# Mutating a nanobody against a GFA family protein

The target is a GFA family protein from Paracoccaceae.

Target sequence: MAQGVEGRCLCGAITIEVGIHRAETGACHCARCRRWSGVALNVFTAAPDQVTVTGEVAIYESEIAERAFCPRCGTSLWLQNPGEDYEFMVGIFDGAKDYPLISEIYIDRAFASCRFAGEHTRSTQADYEAKHPHIAEVD

Starting nanobody, numbered sequentially along its chain: QLQLVESGGGLVQAGGSLRLSCTASGSANSMGWFRQGPGKEREFVAVIFLRSGYTYYVDSVKGRFTISRDNAKNTLYLQMNSLKSEDTAVYYCAARANISGAYRDYWGKGTRVTVSS

In silico complex, binder last:
């Protein structure tokens, strides 16, 4: 059984259909995620073969990832590291309204107004980068 | 529709070199290489982002493989040096592009690389 959700940018020019995926989110407070999202990145993941994108997207390219957005209205859509799953901004998918937040990373970088409530795993920059040394080498 | 045509595969001895080429029929946002070895799933090898020029490689090929693009010829290259038997695979050119109102992956038919010991 496929677990389908549909997302859209603010102006509707871009729509995204996502098939089977885990109904859970993770959040990131690092400076790149904060600047791009305006608050904190909060995403769910999906495999590329589950994803259908309609509309013309714009891509911001960095050394480690692409970040997709709507060129008409500016809505942030997804982050994707090369060869990895999509990480979709949960807020553009109405059907994801009940997805639990299961982790926050870079919590020591979180703005006071942007911390998420609830019980879930929280990791500092140091803790996260100890487990993901390639990220520390790039940043 | 974006068409991708690979060439340059063949038989090469371990330690040798080979250069793959992929010609694209149009523009893309990124282009890259994936490979599928005998009995394995297709895996990411390398990508180049076409506006920025940033490149990224899977760890197993870093320092040995180089991805590059000739923008004038709309051609992607993969220079493969210090080849190992583990590099034996069908190599697929891939691109991601906005075409006909959709942002999608496009795939070539593949070119076979065999590394003999």
């Amino acid at each position: 059984m496929a677990q389908g959700v549909e997302g859209r940018c603010l102006c509707g020019a871009i729509t995204i259909e996502v098939g089977i995926h885990r109904a859970e989110t993770g959040a990131c407070h690092c400076a790149r995620c904060r600047r791009w999202s305006g608050v904190a990145l909060n995403v769910f993941t999906a495999a590329p073969d589950q994803v259908t994108v309609t509309g013309e997207v714009a891509i911001y390219e960095s050394e480690i990832a692409e970040r997709a957005f709507c060129p008409r209205c500016g809505t942030s859509l997804w982050l994707q590291n090369p060869g990895e799953d999509y990480e979709f901004m949960v807020g553009i998918f109405d059907g994801a309204k009940d997805y639990p937040l299961i982790s926050e990373i870079y919590i020591d970088r979180a703005f006071a107004s942007c911390r998420f409530a609830g019980e879930h795993t929280r990791s500092t920059q140091a803790d996260y980068e100890a487990k993901h040394p390639h990220i520390a080498e790039v940043d | 529709q974006l068409q991708l045509v690979e060439s340059g595969g063949g038989l090469v001895q371990a330690g040798g070199s080979l250069r793959l080429s992929c010609t694209a029929s149009g523009s893309a946002n990124s282009m890259g290489w994936f490979r599928q070895g005998p009995g394995k799933e297709r895996e990411f090898v390398a990508v180049i982002f076409l506006r920025s020029g940033y490149t990224y490689y899977v760890d197993s090929v870093k320092g040995r493989f180089t991805i590059s693009r000739d923008n004038a010829k709309n051609t992607l290259y993969l220079q493969m040096n210090s080849l190992k038997s583990e590099d034996t695979a069908v190599y697929y050119c891939a691109a991601r592009a906005n075409i006909s109102g959709a942002y999608r992956d496009y795939w070539g038919k593949g070119t076979r690389v065999t590394v003999s010991s």

All structures and outcomes here are computed predictions, untested by experiment.

## Around the target's Glu61 and Glu66

What does N29Y+R51K+S52G+Y56D do to the starting design?

It makes binding less likely, by the model, and no reliable pose emerges. Glycine lacks the hydroxyl that binder Ser52 offers target Glu61, and aspartate puts a charge where binder Tyr56 rests on target Pro82. Either could hurt.

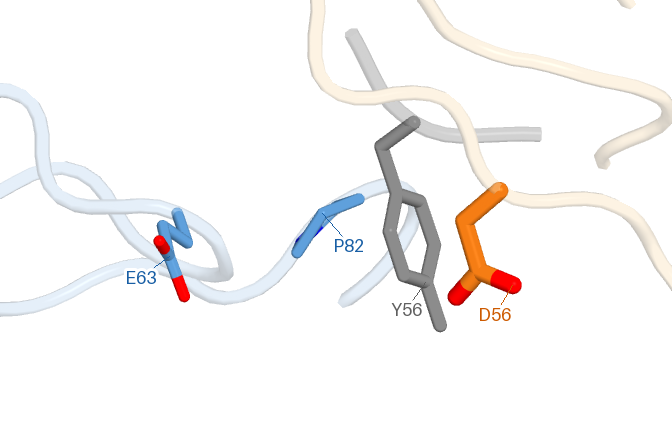
Y56D near target Glu63 and Pro82, with the old side chain gray, the new orange and target residues blue. The close-ups each come from a single predicted structure, whose polar contacts are dashed; some don't hold up in repeat predictions, and the text doesn't count them.

How does V47I+R96V+G101S+Y103S fare?

Predicted binding is about as likely as before, so the starting design remains the incumbent. The nanobody sits differently, giving up Arg96's salt bridge to target Glu66 and Tyr103's hydrophobic contacts, while its new Val96 meets target His132.

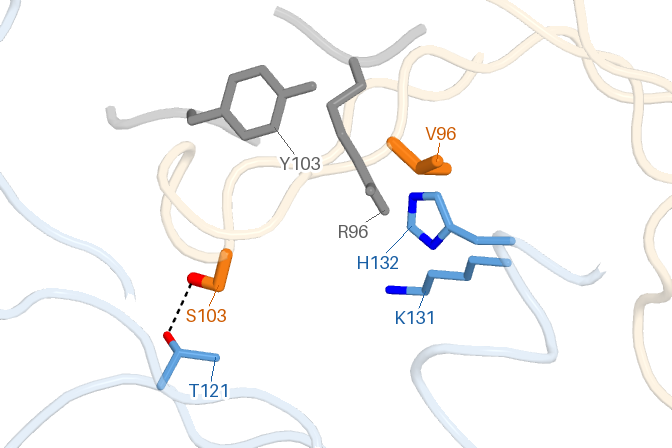
Y103S+R96V near target Thr121, Lys131 and His132, with the old binder laid onto the new pose.

What about F49Q+G101L?

This mutant is less likely to bind, according to the model, which cannot place it confidently. Binder Phe49's ring against target Glu61, Glu66 and Pro82 is gone, and leucine may crowd the spot where binder Gly101 bonds to the backbone of target Gly55.

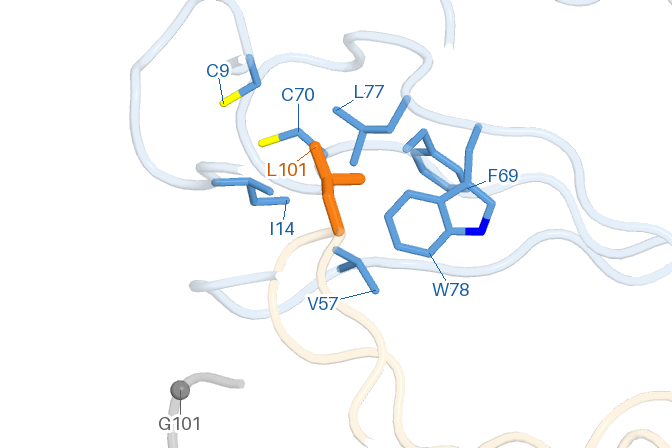
G101L laid onto the earlier pose, near target Val57, Phe69 and Trp78.

What follows from R96K+D105E?

The modelled chance of binding rises, making this the incumbent. Binder Lys96 keeps the salt bridge to target Glu66 and the hydrogen bond to Gln80, and adds one to Tyr86. The longer binder Glu105 just reaches target Pro48. Both charges are preserved, so fit probably explains the gain.

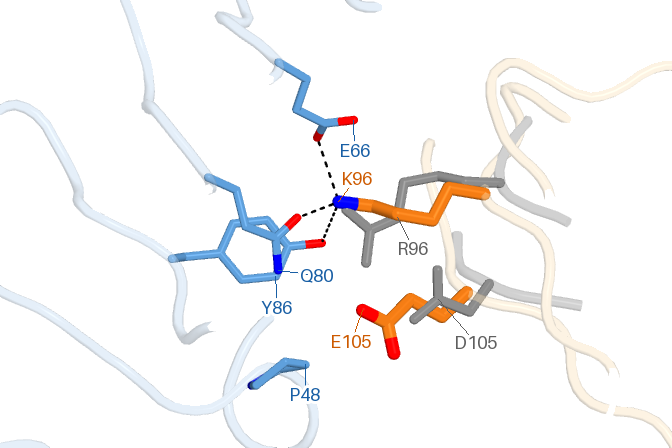
R96K+D105E with target Pro48, Glu66, Gln80 and Tyr86.

## Along the target's Ser62 to Ala65 loop

Does L50H+S52N change the picture?

Binding looks about equally likely to the model, and the incumbent stays. Both new residues hydrogen-bond to target Glu61, but the binder loses bonds from Lys96 to target Tyr86 and from Tyr103 to target Glu66. Gains and losses may cancel.

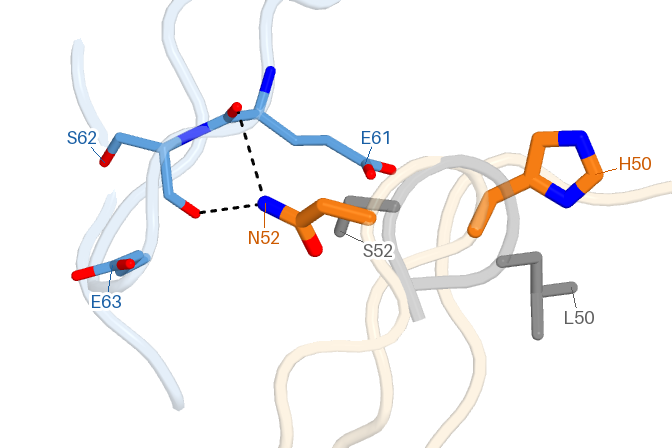
S52N+L50H beside target Glu61, Ser62 and Glu63.

What happens with F49W+Y54N?

The model finds this mutant more likely to bind, and both mutations carry forward. The larger ring of binder Trp49 retains target Glu61 and Pro82 while also covering the nonpolar Ile64 and Ala65. Binder Asn54 trades packing against target Glu63 for a hydrogen bond to the neighboring Ser62 backbone. Neither mutation can be credited alone.

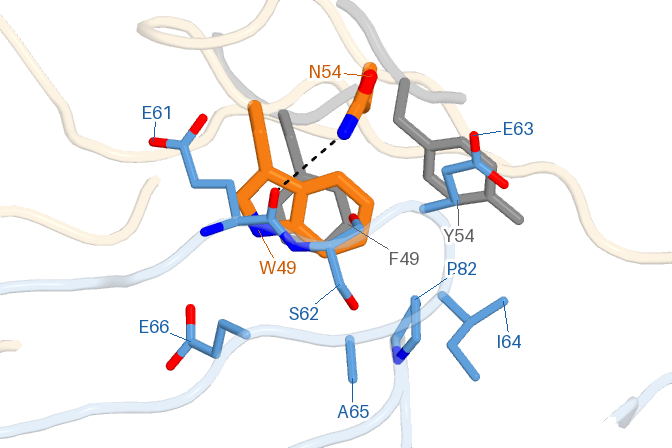
F49W+Y54N against target Glu61 through Glu66 and Pro82.

And N29H+W49Y+R51K+A102V?

Predicted binding becomes less likely. Binder His29 gains contact with target Ile59, but binder Tyr49 lets go of target Ile64, Ala65 and Pro82. Backbone hydrogen bonds from binder positions 51 and 52 to target Glu61 also vanish, suggesting a looser grip.

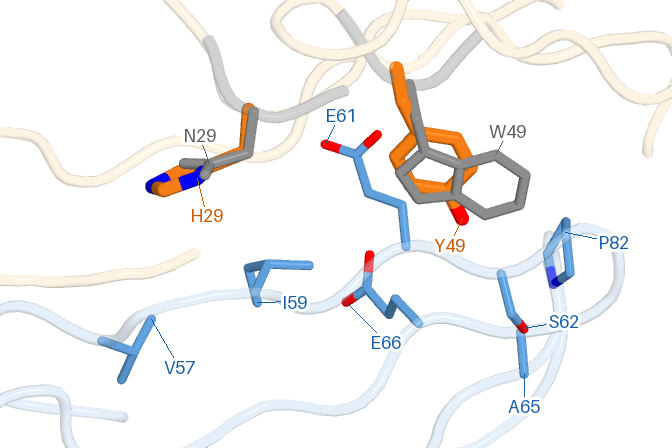
W49Y+N29H near target Ile59, Glu61, Ala65 and Pro82.

Where does R51N+N54Y+N98F+R104K lead?

It lowers the computed likelihood of binding. Binder Asn54 and Asn98 hydrogen-bond to the target backbone at Ser62 and Val57. Their aromatic replacements supply only packing, apparently a poor trade, and binder position 51 loses its bond to target Glu61.

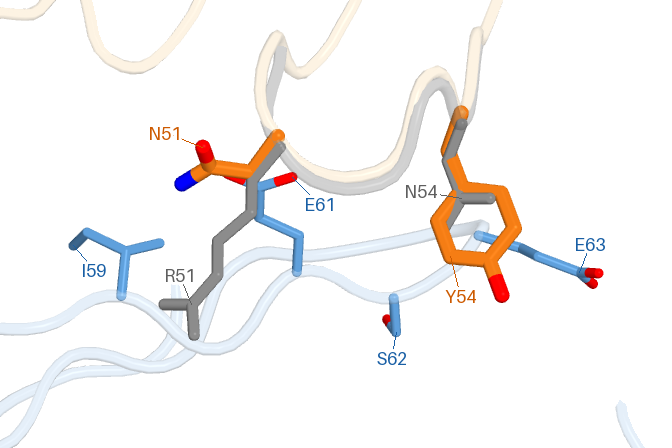
N54Y+R51N with target Ile59, Glu61, Ser62 and Glu63.

How does A28S+N29H+W49F+N54R compare?

It is far less likely to bind, by the model. Binder Phe49 misses target Ala65 and Pro82, and binder Arg54 only grazes the loop, forming no salt bridge with target Glu63. These losses may contribute, but do not clearly explain so large a drop.

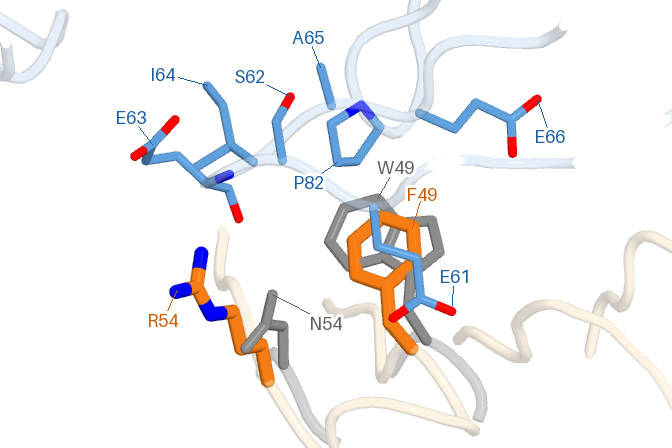
W49F+N54R along target Glu61 through Glu66 and Pro82.

What comes of N29Q+R51K+Y56V+A102I?

Binding is predicted to be more likely, and this mutant becomes the incumbent. Binder Gln29, longer than asparagine, lies against target Ile59 and hydrogen-bonds to target Glu61. Binder Val56 keeps target Pro82 and adds Ile64, a natural partner for a branched hydrophobic side chain. Binder Lys51 and Ile102 make only glancing contact, though their share of the effect is unknown.

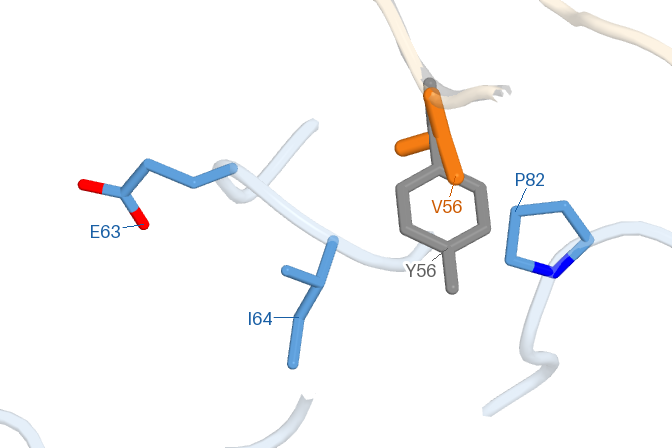
Y56V beside target Glu63, Ile64 and Pro82.

What is the effect of Q29H+K51R+N54Y+I102V?

The model rates binding less likely. Binder His29 lacks glutamine's hydrogen bond to target Glu61, and binder Tyr54 replaces bonds to the target backbone with packing. Binder Trp49 and Val56 also lose target Ile64, so the disturbance seems to spread.

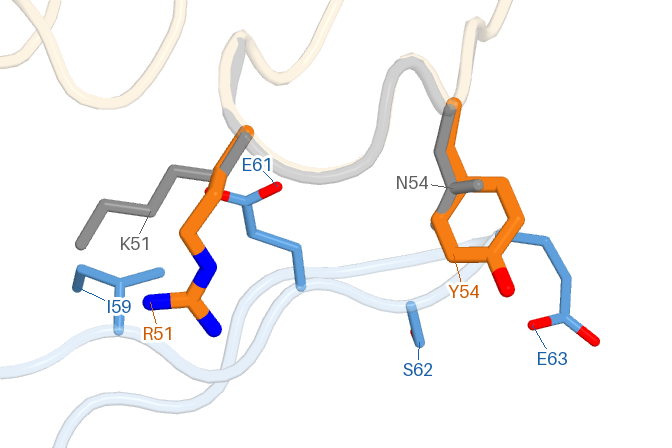
N54Y+K51R near target Ile59, Glu61, Ser62 and Glu63.

## The target's Pro48, Pro82 and Val53 strand

How about Y103W+E105V?

The predicted chance of binding falls. Binder Trp103 keeps the hydrophobic contacts but lacks tyrosine's hydrogen bond to target Glu66, although binder Trp49 gains one there. Binder Val105 falls short of target Pro48, and binder Lys96 releases target Tyr86.

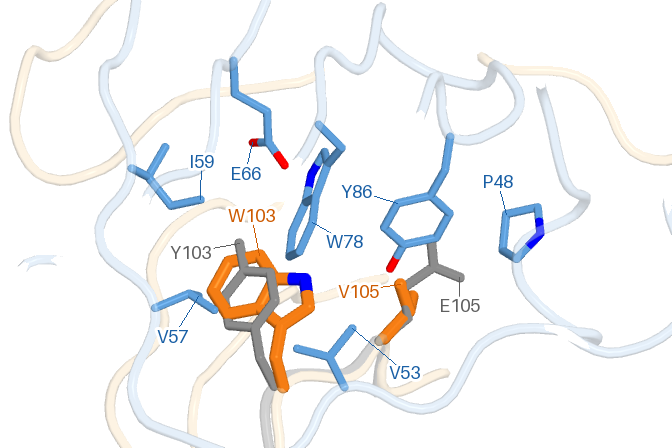
Y103W+E105V among target Pro48, Val53, Glu66 and Trp78.

What does V47I+E105I bring?

This mutant is computed to be less likely to bind. Binder Ile47 rests on target Pro82 as valine does, so the likelier cause is binder Ile105 losing target Pro48, along with the broken bond between binder Lys96 and target Tyr86.

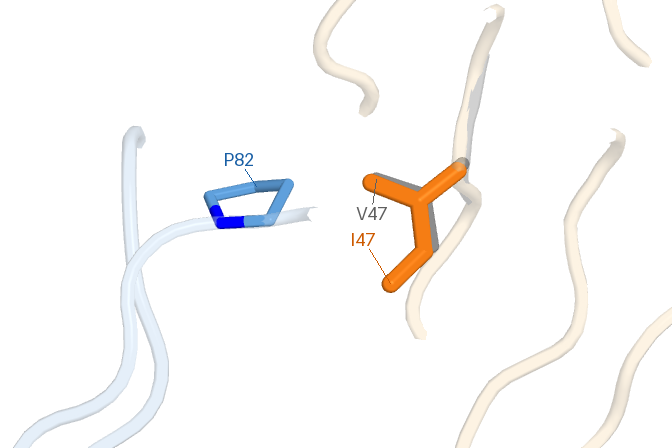
V47I next to target Pro82.

How does V56Y+E105P turn out?

By the model, binding is less likely. Binder Tyr56 preserves contact with target Ile64 and Pro82, but binder Pro105 leaves target Pro48 and may constrain its own backbone. Binder Asn54 also loses its bond to target Ser62.

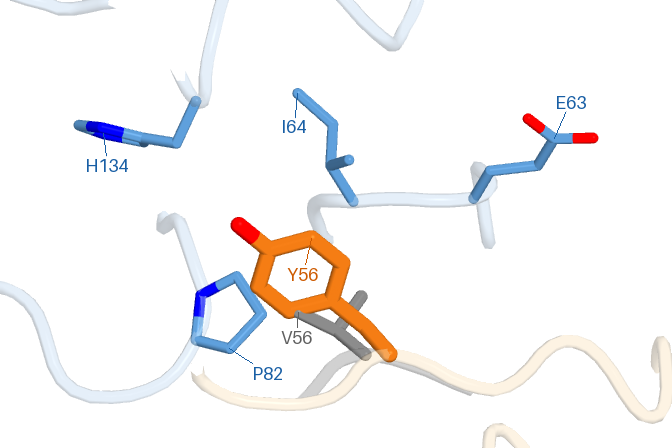
V56Y with target Glu63, Ile64, Pro82 and His134.

What results from L50V+N98G+G101I+Y103P?

Binding becomes far less likely in the model, with no dependable pose. Proline has neither binder Tyr103's aromatic ring nor a backbone NH, which could undo the pairing with target Val53. Removing binder Asn98's side chain and enlarging Gly101 may further upset the fit.

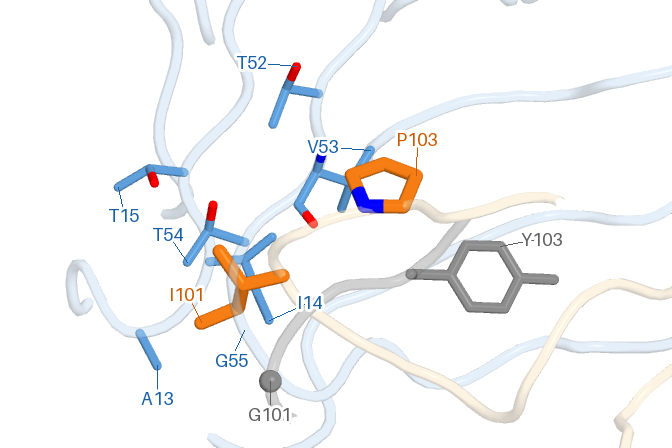
G101I+Y103P laid onto the earlier pose, near target Val53, Thr54 and Gly55.

## The whole interface

The best design carries N29Q+F49W+R51K+Y54N+Y56V+R96K+A102I+D105E. The model is confident of its interface and finds it far more likely to bind than the start.

Final sequence: QLQLVESGGGLVQAGGSLRLSCTASGSAQSMGWFRQGPGKEREFVAVIWLKSGNTVYVDSVKGRFTISRDNAKNTLYLQMNSLKSEDTAVYYCAAKANISGIYREYWGKGTRVTVSS

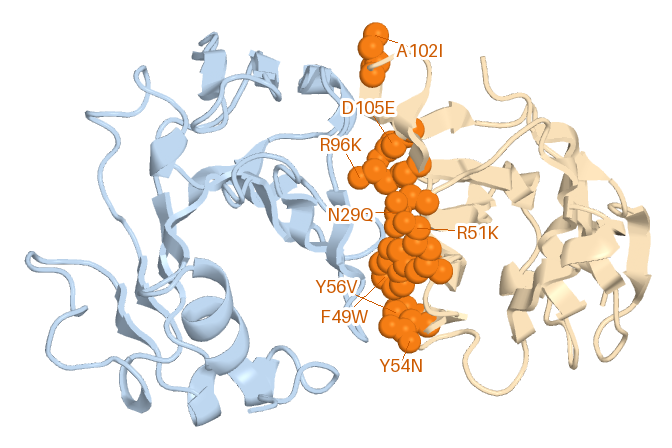
The final complex, with the target pale blue, the binder pale orange and side chains changed from the start as orange spheres.

What does this target want from a binder?

The predictions favor hydrophobic cover bordered by hydrogen bonds. Binder Trp49 and Val56 cover target Ile64 and Pro82, while the neutral, polar binder residues Gln29, Ser52 and Asn54 engage target Glu61 and the adjoining backbone. Binder Lys96 supplies a positive charge for target Glu66, and binder Glu105 reaches target Pro48. Binder Tyr103 combines a ring for target Val53, Val57, Ile59 and Trp78 with a hydroxyl for target Glu66, and binder Asn98 and Gly101 hold the nearby target backbone.

In the binder, the predictions discourage smaller side chains at 49, tyrosine or arginine at 54, bulk at 101, and nonpolar residues at 105. Because every mutant combines several mutations, these preferences remain inferences.